Minibinder variants against a cyanobacterial SET domain-containing protein

The target is a SET domain-containing protein from Cyanophyceae.

Target sequence: MQVTVQITKVKDFAEIRECPTTGSKSLHATAEFMPGQFIHNFGPKEVLDRPNYLSVQISDHQHIMLDPEFLQYINHSCDPNVCFDTKNMVVRALRKIEIGEEFTFFYPSTEWSMDRGFDCMCGSENCLEYIQGAAHLPLEVLKNYQLSEYIEQKLAISPRHI

Starting binder sequence: SEVRRRFENALRELERLAKAAKPEQLPHAENNIAELREILARMDRGEIGSEGAEVPLEEAEKLASEYERMLELFKRAANRR

Modelled complex:
Amino acid sequence: MQVTVQITKVKDFAEIRECPTTGSKSLHATAEFMPGQFIHNFGPKEVLDRPNYLSVQISDHQHIMLDPEFLQYINHSCDPNVCFDTKNMVVRALRKIEIGEEFTFFYPSTEWSMDRGFDCMCGSENCLEYIQGAAHLPLEVLKNYQLSEYIEQKLAISPRHI
Amino acid sequence: SEVRRRFENALRELERLAKAAKPEQLPHAENNIAELREILARMDRGEIGSEGAEVPLEEAEKLASEYERMLELFKRAANRR
């Protein structure tokens, strides 16, 4: 059975794709990006004191819902192509992104300890297999990723995290 | 025929995934669980996959493959927030 993906254009550079079978959404490029390139700014639509499945952590007790909302549909990969720079509140390309590619970020780069982890199916060669936030990963692994200012600060005060 | 086992495996795995499903995924998982349970009940009644059944074996095998593809989509959905 062929799954019919529903497509919604959201900007001149992106589209949301929805799987009608699972209800899951993903964000895909409709323009090219070069390494380091600015993609879009974001701000808090709402600040929460507890996470939900769409929020991005910015401090020990602050989790934000994103404006624009479509940035909330950027999914996890252990080999990501964007990062959430929560200091400057922008999304940037980590490498070249081709038209049609899914935007992905490394969830532990913003999330310290997730209430629920998940078995990762990103398919990358360096897949970590289980994702539960930066608190659950050794520093040797985390050094390979662009981390948010918050996560870098947390790691600096967590000396047993190697 | 092993087609019943394929439906049972898909049901068991989807029930496991549903326990950790995100709120927007949960109704979709519950829908497929209900469908798989109904398929198994119809197999118990001889309506699917048995000789002379309303749904012959070849169609039951195609259906099992469809639910196995559905299961793989839910496994990938685990990467979703």

Every structure and binding outcome here comes from computation, not from experiment.

Variant 1. There is reason to expect that the binder changes p.Phe74Asp and p.Arg80Thr make binding much weaker. In the starting design, Phe74 on helix 3 rests against target Thr21 and Thr22, while Arg80 in the C-terminal tail forms a salt bridge with target Glu102. The variant cannot be placed reliably. Trading an aromatic ring for a carboxylate may spoil the packing, but neither change is tested alone.

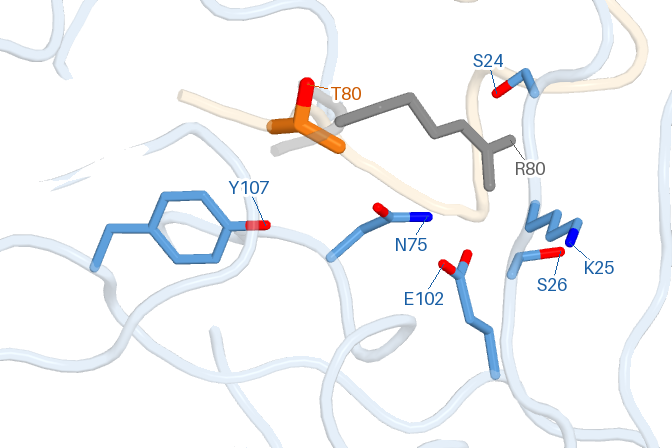
The p.Arg80Thr change near target Ser24, Asn75 and Glu102, with the old side chain gray, the new one orange and target residues blue. These views use one predicted model apiece and draw its polar contacts as dashes; the text goes by what most predictions agree on, which may be fewer bonds.

Variant 2. The pair p.Lys22Gln and p.Glu66Tyr is likely a major setback. Binder loop residue Lys22 lies against target Tyr53, and Glu66 on helix 3 against target Met1. With both replaced, no convincing complex emerges, possibly because tyrosine is too bulky there. The starting design remains the current lead.

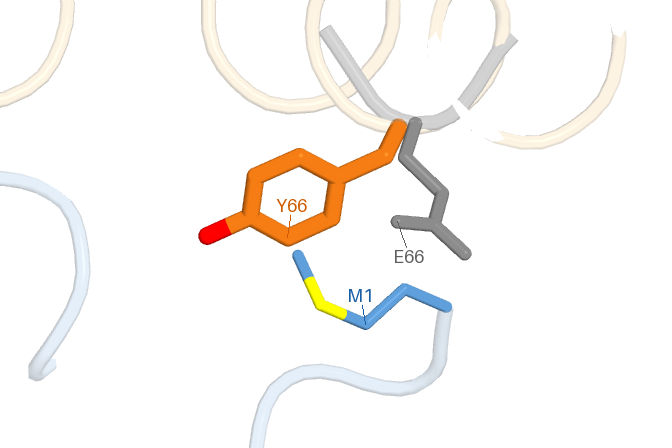
The p.Glu66Tyr change beside target Met1.

Variant 3. The complex with the binder bearing p.Lys22Asn is likely tighter than with the current lead. Asparagine keeps the contact with target Tyr53. Elsewhere, binder Glu24 gains a salt bridge to target Lys25, and binder Arg80 loses its hydrogen bond to target Ser26. A shorter, neutral side chain may seat the loop before helix 2 better. This variant becomes the current lead.

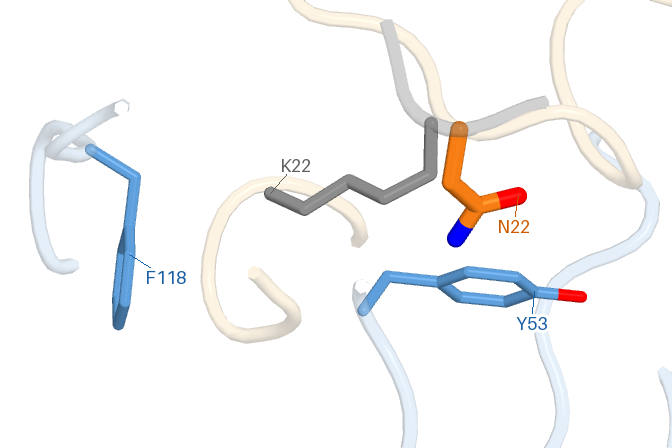
The p.Lys22Asn change with target Tyr53 and Phe118.

Variant 4. Together, p.Glu35Tyr and p.Leu73Arg are expected to weaken binding greatly. Binder Glu35 on helix 2 has no lasting target contact, whereas Leu73 on helix 3 sits against target Thr21. The variant's binding mode is uncertain. A charge in place of leucine's nonpolar surface is a plausible cause, though the tyrosine may contribute.

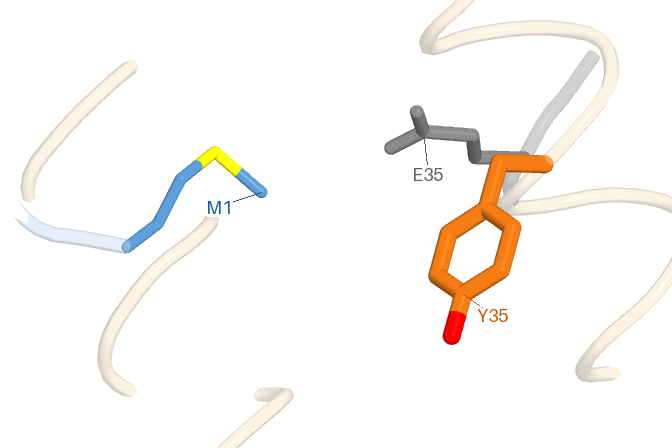
The p.Glu35Tyr change with target Met1.

Variant 5. Combining p.Glu66Leu and p.Arg81Asn is likely a large step back. In the current lead, Glu66 hydrogen-bonds to the backbone of target Met1. The binder's last residue, Arg81, lies against target Tyr53, Tyr107 and Met114 and pairs with target Glu111. No dependable arrangement is found afterward, perhaps because leucine's side chain cannot hydrogen-bond and asparagine lacks arginine's reach and charge.

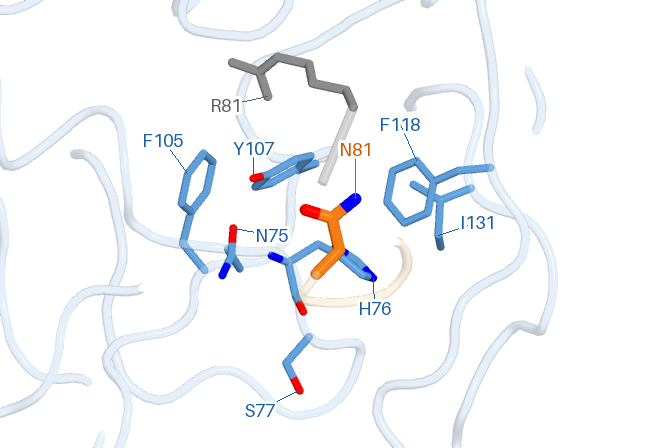
The p.Arg81Asn change with target Asn75, Phe105 and Tyr107.

Variant 6. With p.Arg80Asn, the complex is likely about as tight as with the current lead. Binder Arg80 hydrogen-bonds to target Asn75 and the backbone of target Lys25; asparagine bonds to target Asn75 and Ser24. One set of polar contacts appears to stand in for the other. The change is not kept.

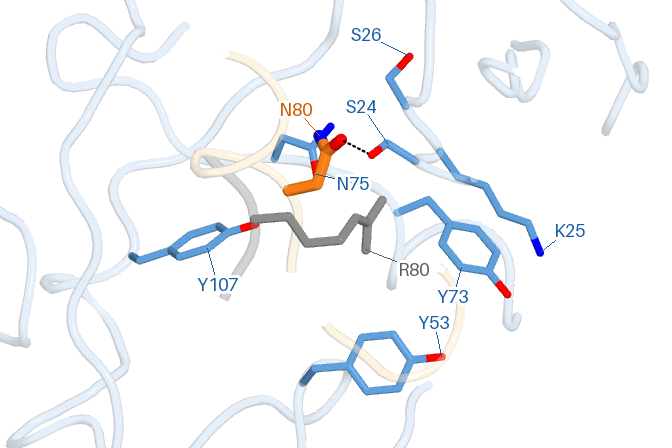
The p.Arg80Asn change with target Ser24, Lys25 and Asn75.

Variant 7. There is reason to expect that p.Lys19Glu and p.Asn22Gln make binding weaker. The backbone of binder Lys19, on helix 1, hydrogen-bonds to target Arg116, which the glutamate only grazes. Binder Gln22 still meets target Tyr53, but binder Glu24, Asn79 and Arg81 lose polar links to target Tyr53, His76 and Glu111, respectively. These scattered losses suggest a shifted fit.

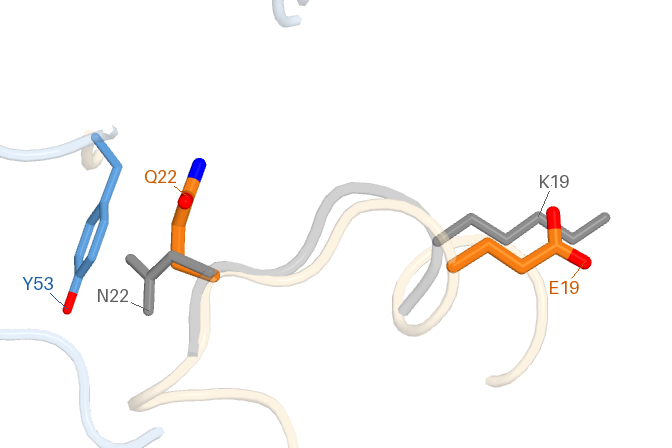
The p.Asn22Gln and p.Lys19Glu changes with target Tyr53.

Variant 8. The pair p.Glu24Asp and p.Glu66Arg is likely a severe setback. Binder Glu24, early in helix 2, pairs with target Lys25 and hydrogen-bonds to target Tyr53, while binder Glu66 bonds to the backbone of target Met1. The variant has no trustworthy placement, which could reflect aspartate's shorter reach, the charge reversal or both.

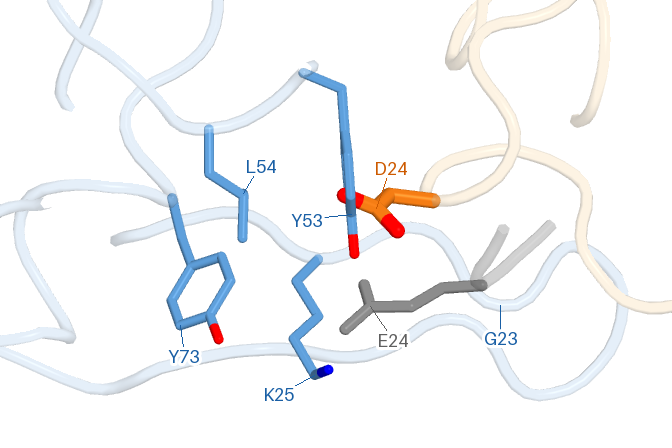
The p.Glu24Asp change with target Lys25, Tyr53 and Tyr73.

Variant 9. The complex with the binder bearing p.Ala20Thr, p.Glu24Pro and p.Met70Val is likely tighter than with the current lead. On binder helix 1, Thr20 turns a glancing contact with target Arg116 into packing and a backbone hydrogen bond. Binder Pro24 gives up glutamate's polar bonds but stays against target Tyr53, and may stiffen the first turn of helix 2. On helix 3, Val70 keeps target Thr21 and adds target Met1. Binder Arg81 gains target Leu54 and Gln72, while binder Asn79 loses its hold on target His76 and Met121. The three changes share the credit and enter the current lead.

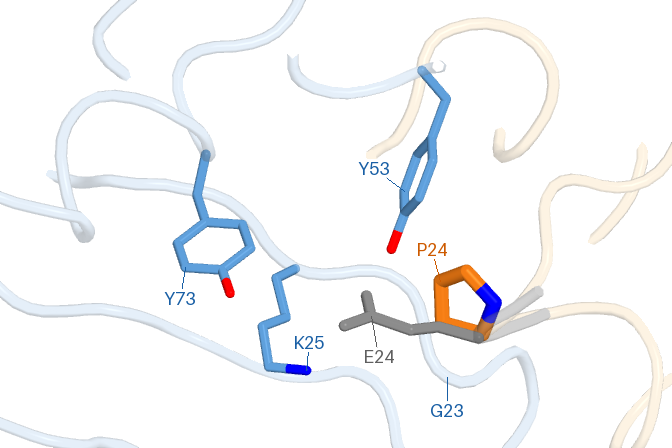
The p.Glu24Pro change with target Lys25, Tyr53 and Tyr73.

Variant 10. In this background, p.Arg80Asn is expected to make binding neither stronger nor weaker. Asparagine still lies against target Ser24 and Asn75, exchanging the salt bridge with target Glu102 for a hydrogen bond to Asn75. That salt bridge therefore seems replaceable. The current lead keeps arginine.

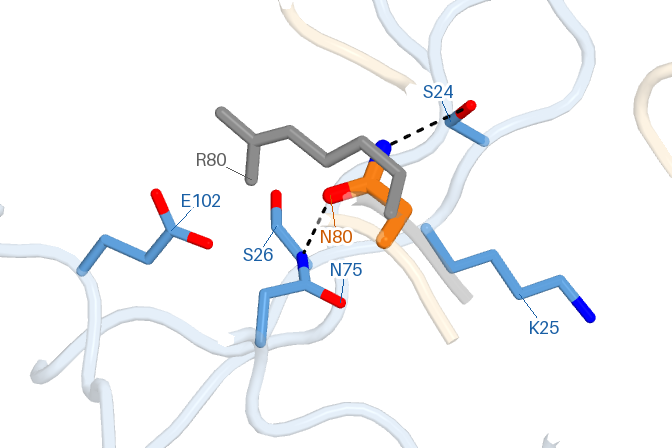
The p.Arg80Asn change with target Ser24, Asn75 and Glu102.

Variant 11. The tail changes p.Ala78Met, p.Asn79Val and p.Arg80Tyr are likely a setback. Binder Met78 is as peripheral as the alanine, and binder Val79 keeps target Phe118 but loses target Cys120. The tyrosine holds none of arginine's contacts with target Ser24, Asn75 and Glu102, suggesting that this polar patch suits an aromatic ring poorly.

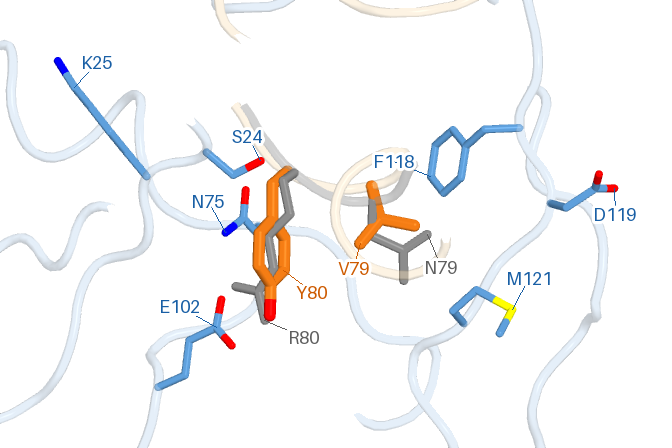
The p.Arg80Tyr and p.Asn79Val changes with target Asn75, Glu102 and Phe118.

Variant 12. With p.Arg76Lys, the complex is likely no different in strength from that of the current lead. Binder Arg76 on helix 3 only brushes target Met121, and lysine makes no persistent contact, so little seems to be at stake. The change is dropped.

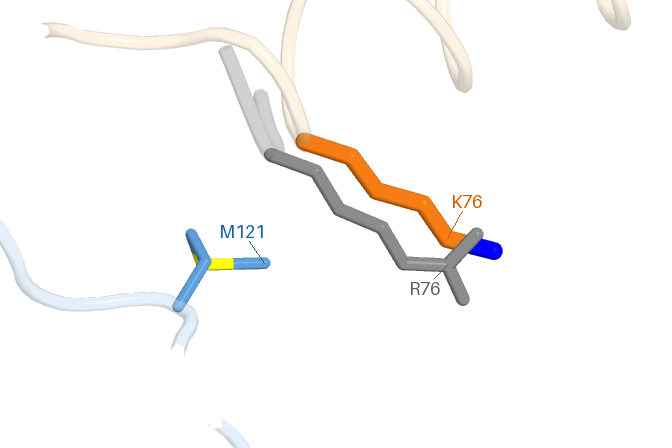
The p.Arg76Lys change near target Met121.

Variant 13. There is reason to expect that p.Ala21Leu and p.Arg81Glu make binding far weaker. Binder loop position 21 skims target Arg116 either way. Binder Arg81, however, nestles among target Tyr53, Leu54, Tyr73 and Tyr107 and hydrogen-bonds to the target backbone at Tyr53, Leu54 and Gln72. Glutamate touches only target Met114, and binder Arg80 also loses its salt bridge. A carboxylate cannot donate hydrogen bonds to backbone carbonyls, which may explain the loss, although the change is not isolated.

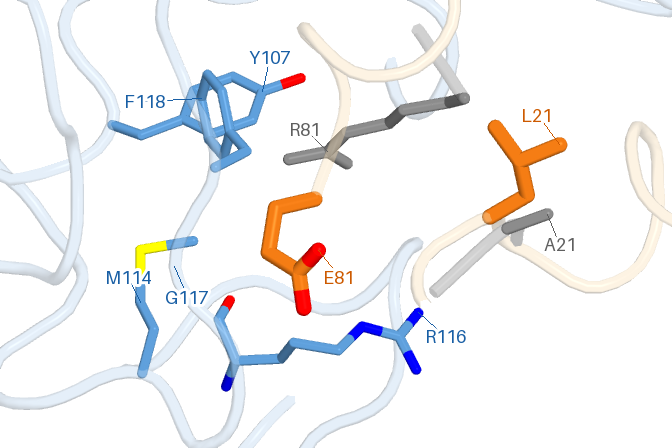
The p.Arg81Glu and p.Ala21Leu changes with target Tyr107, Met114 and Arg116.

Variant 14. The set p.Asn22Met, p.Asn32Met and p.Phe74Ser is likely a major setback. Binder Asn22 contacts target Tyr53 and hydrogen-bonds to target Arg116, binder Asn32 on helix 2 hardly reaches the target, and binder Phe74 covers target Thr21 and Thr22. The variant finds no well-defined position. Losing the loop's amide or the aromatic ring could each be responsible.

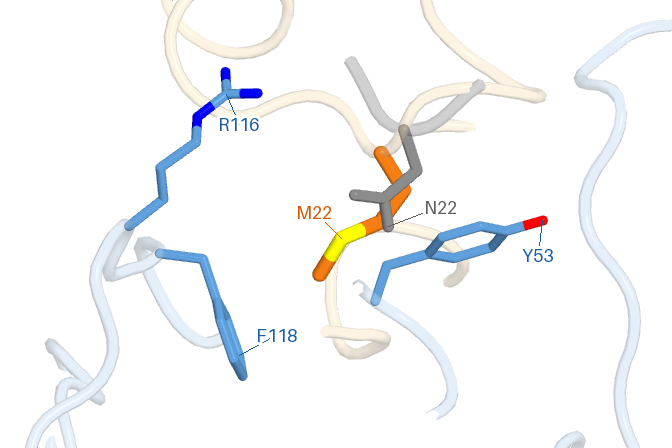
The p.Asn22Met change with target Tyr53, Arg116 and Phe118.

Variant 15. The complex with the binder bearing p.Asn31Lys and p.Glu68Asp is likely tighter than with the current lead. These positions, on helices 2 and 3, make no sustained target contact before or after, and binder Arg80 loses its packing against target Ser24. The contacts do not explain the gain. Both changes pass into the current lead.

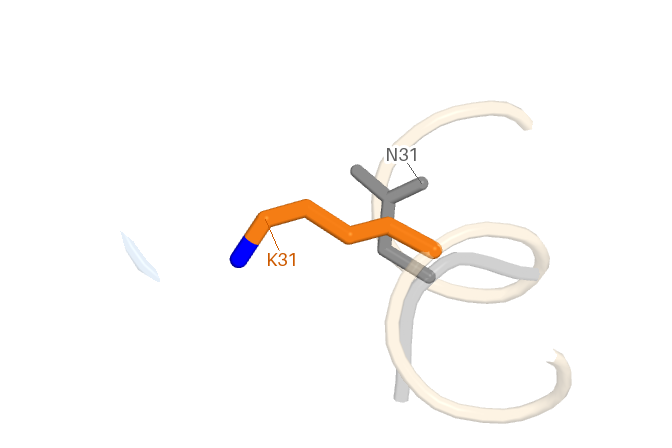
The p.Asn31Lys change, with no target residue near enough to be drawn.

Variant 16. Together, p.Pro23Asn, p.Leu73Ile and p.Arg81Tyr are expected to weaken binding sharply. Binder Pro23 opens helix 2 against target Tyr53, binder Leu73 meets target Thr21, and binder Arg81 fills the tyrosine-lined site. No credible complex is modelled after the changes. Tyrosine probably cannot reproduce arginine's hydrogen bonds, but the other two changes may also disturb packing.

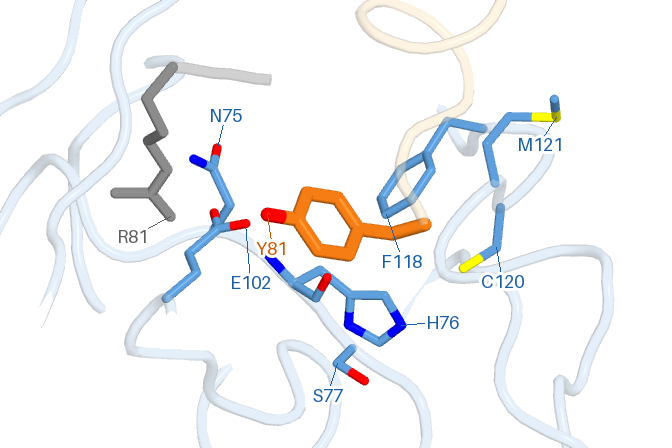
The p.Arg81Tyr change with target Asn75, His76 and Phe118.

Variant 17. Applied to the current lead, p.Arg76Lys is likely a wash. Both side chains only graze target Met121, consistent with a peripheral position that accepts either cation. Arginine stays.

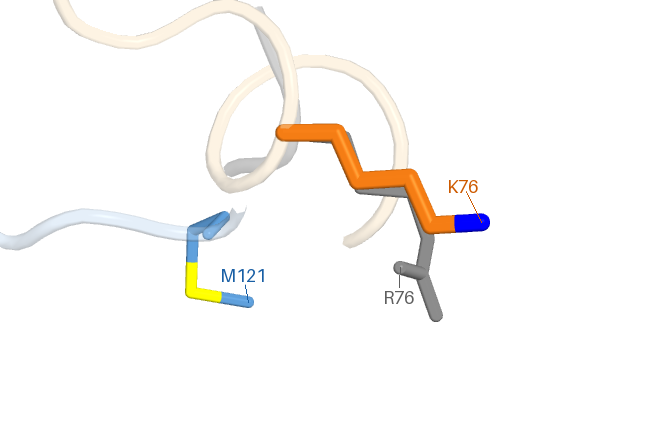
The p.Arg76Lys change beside target Met121.

Variant 18. With p.Lys75Trp, p.Arg76Ser and p.Asn79Trp, the complex is likely looser than with the current lead. Binder positions 75 and 76 on helix 3 remain at the fringe of target Met121. Binder Trp79 extends asparagine's contact with target Phe118 to target Asn75, His76 and Met121. The broader packing does not account for the result; removing two positive charges or crowding the tail might.

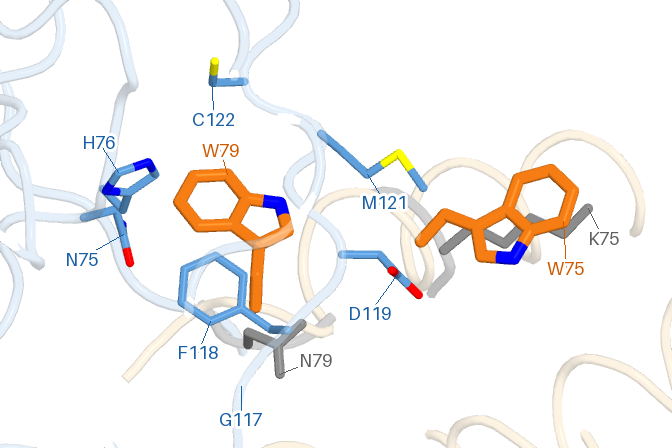
The p.Asn79Trp and p.Lys75Trp changes with target His76, Phe118 and Met121.

The best design overall is variant 15, which is predicted to bind far better than the start and has a confidently modelled interface. It carries p.Ala20Thr, p.Lys22Asn, p.Glu24Pro, p.Asn31Lys, p.Glu68Asp and p.Met70Val.

Final binder sequence: SEVRRRFENALRELERLAKTANPPQLPHAEKNIAELREILARMDRGEIGSEGAEVPLEEAEKLASEYDRVLELFKRAANRR

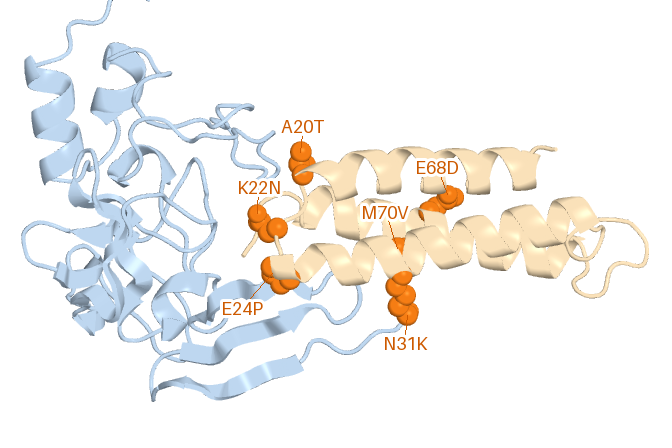
The final complex, with the target pale blue, the binder pale orange and side chains that differ from the start as orange spheres.

The predictions favor a binder that ends in Arg81, whose long, cationic side chain lies among the target's tyrosines and donates hydrogen bonds to its backbone. Next to it, binder position 80 accepts arginine or asparagine against target Asn75. Around target Tyr53, they favor the compact binder residues Asn22, Pro23 and Pro24, with binder Thr20 against target Arg116; only the asparagine's benefit is isolated. Target Thr21 and Thr22 are covered by the binder's nonpolar Val70, Leu73, Phe74 and Ala77, while binder His28, never varied, hydrogen-bonds to the backbone of that loop.

The predictions disfavor variants that replace binder Arg81, put polar or charged groups at binder positions 73 and 74, or add bulky aromatics to the tail. Variants replacing binder Glu66 also fare badly, although it makes no steady contact in the final complex. Each of these cautions rests on changes made in combination.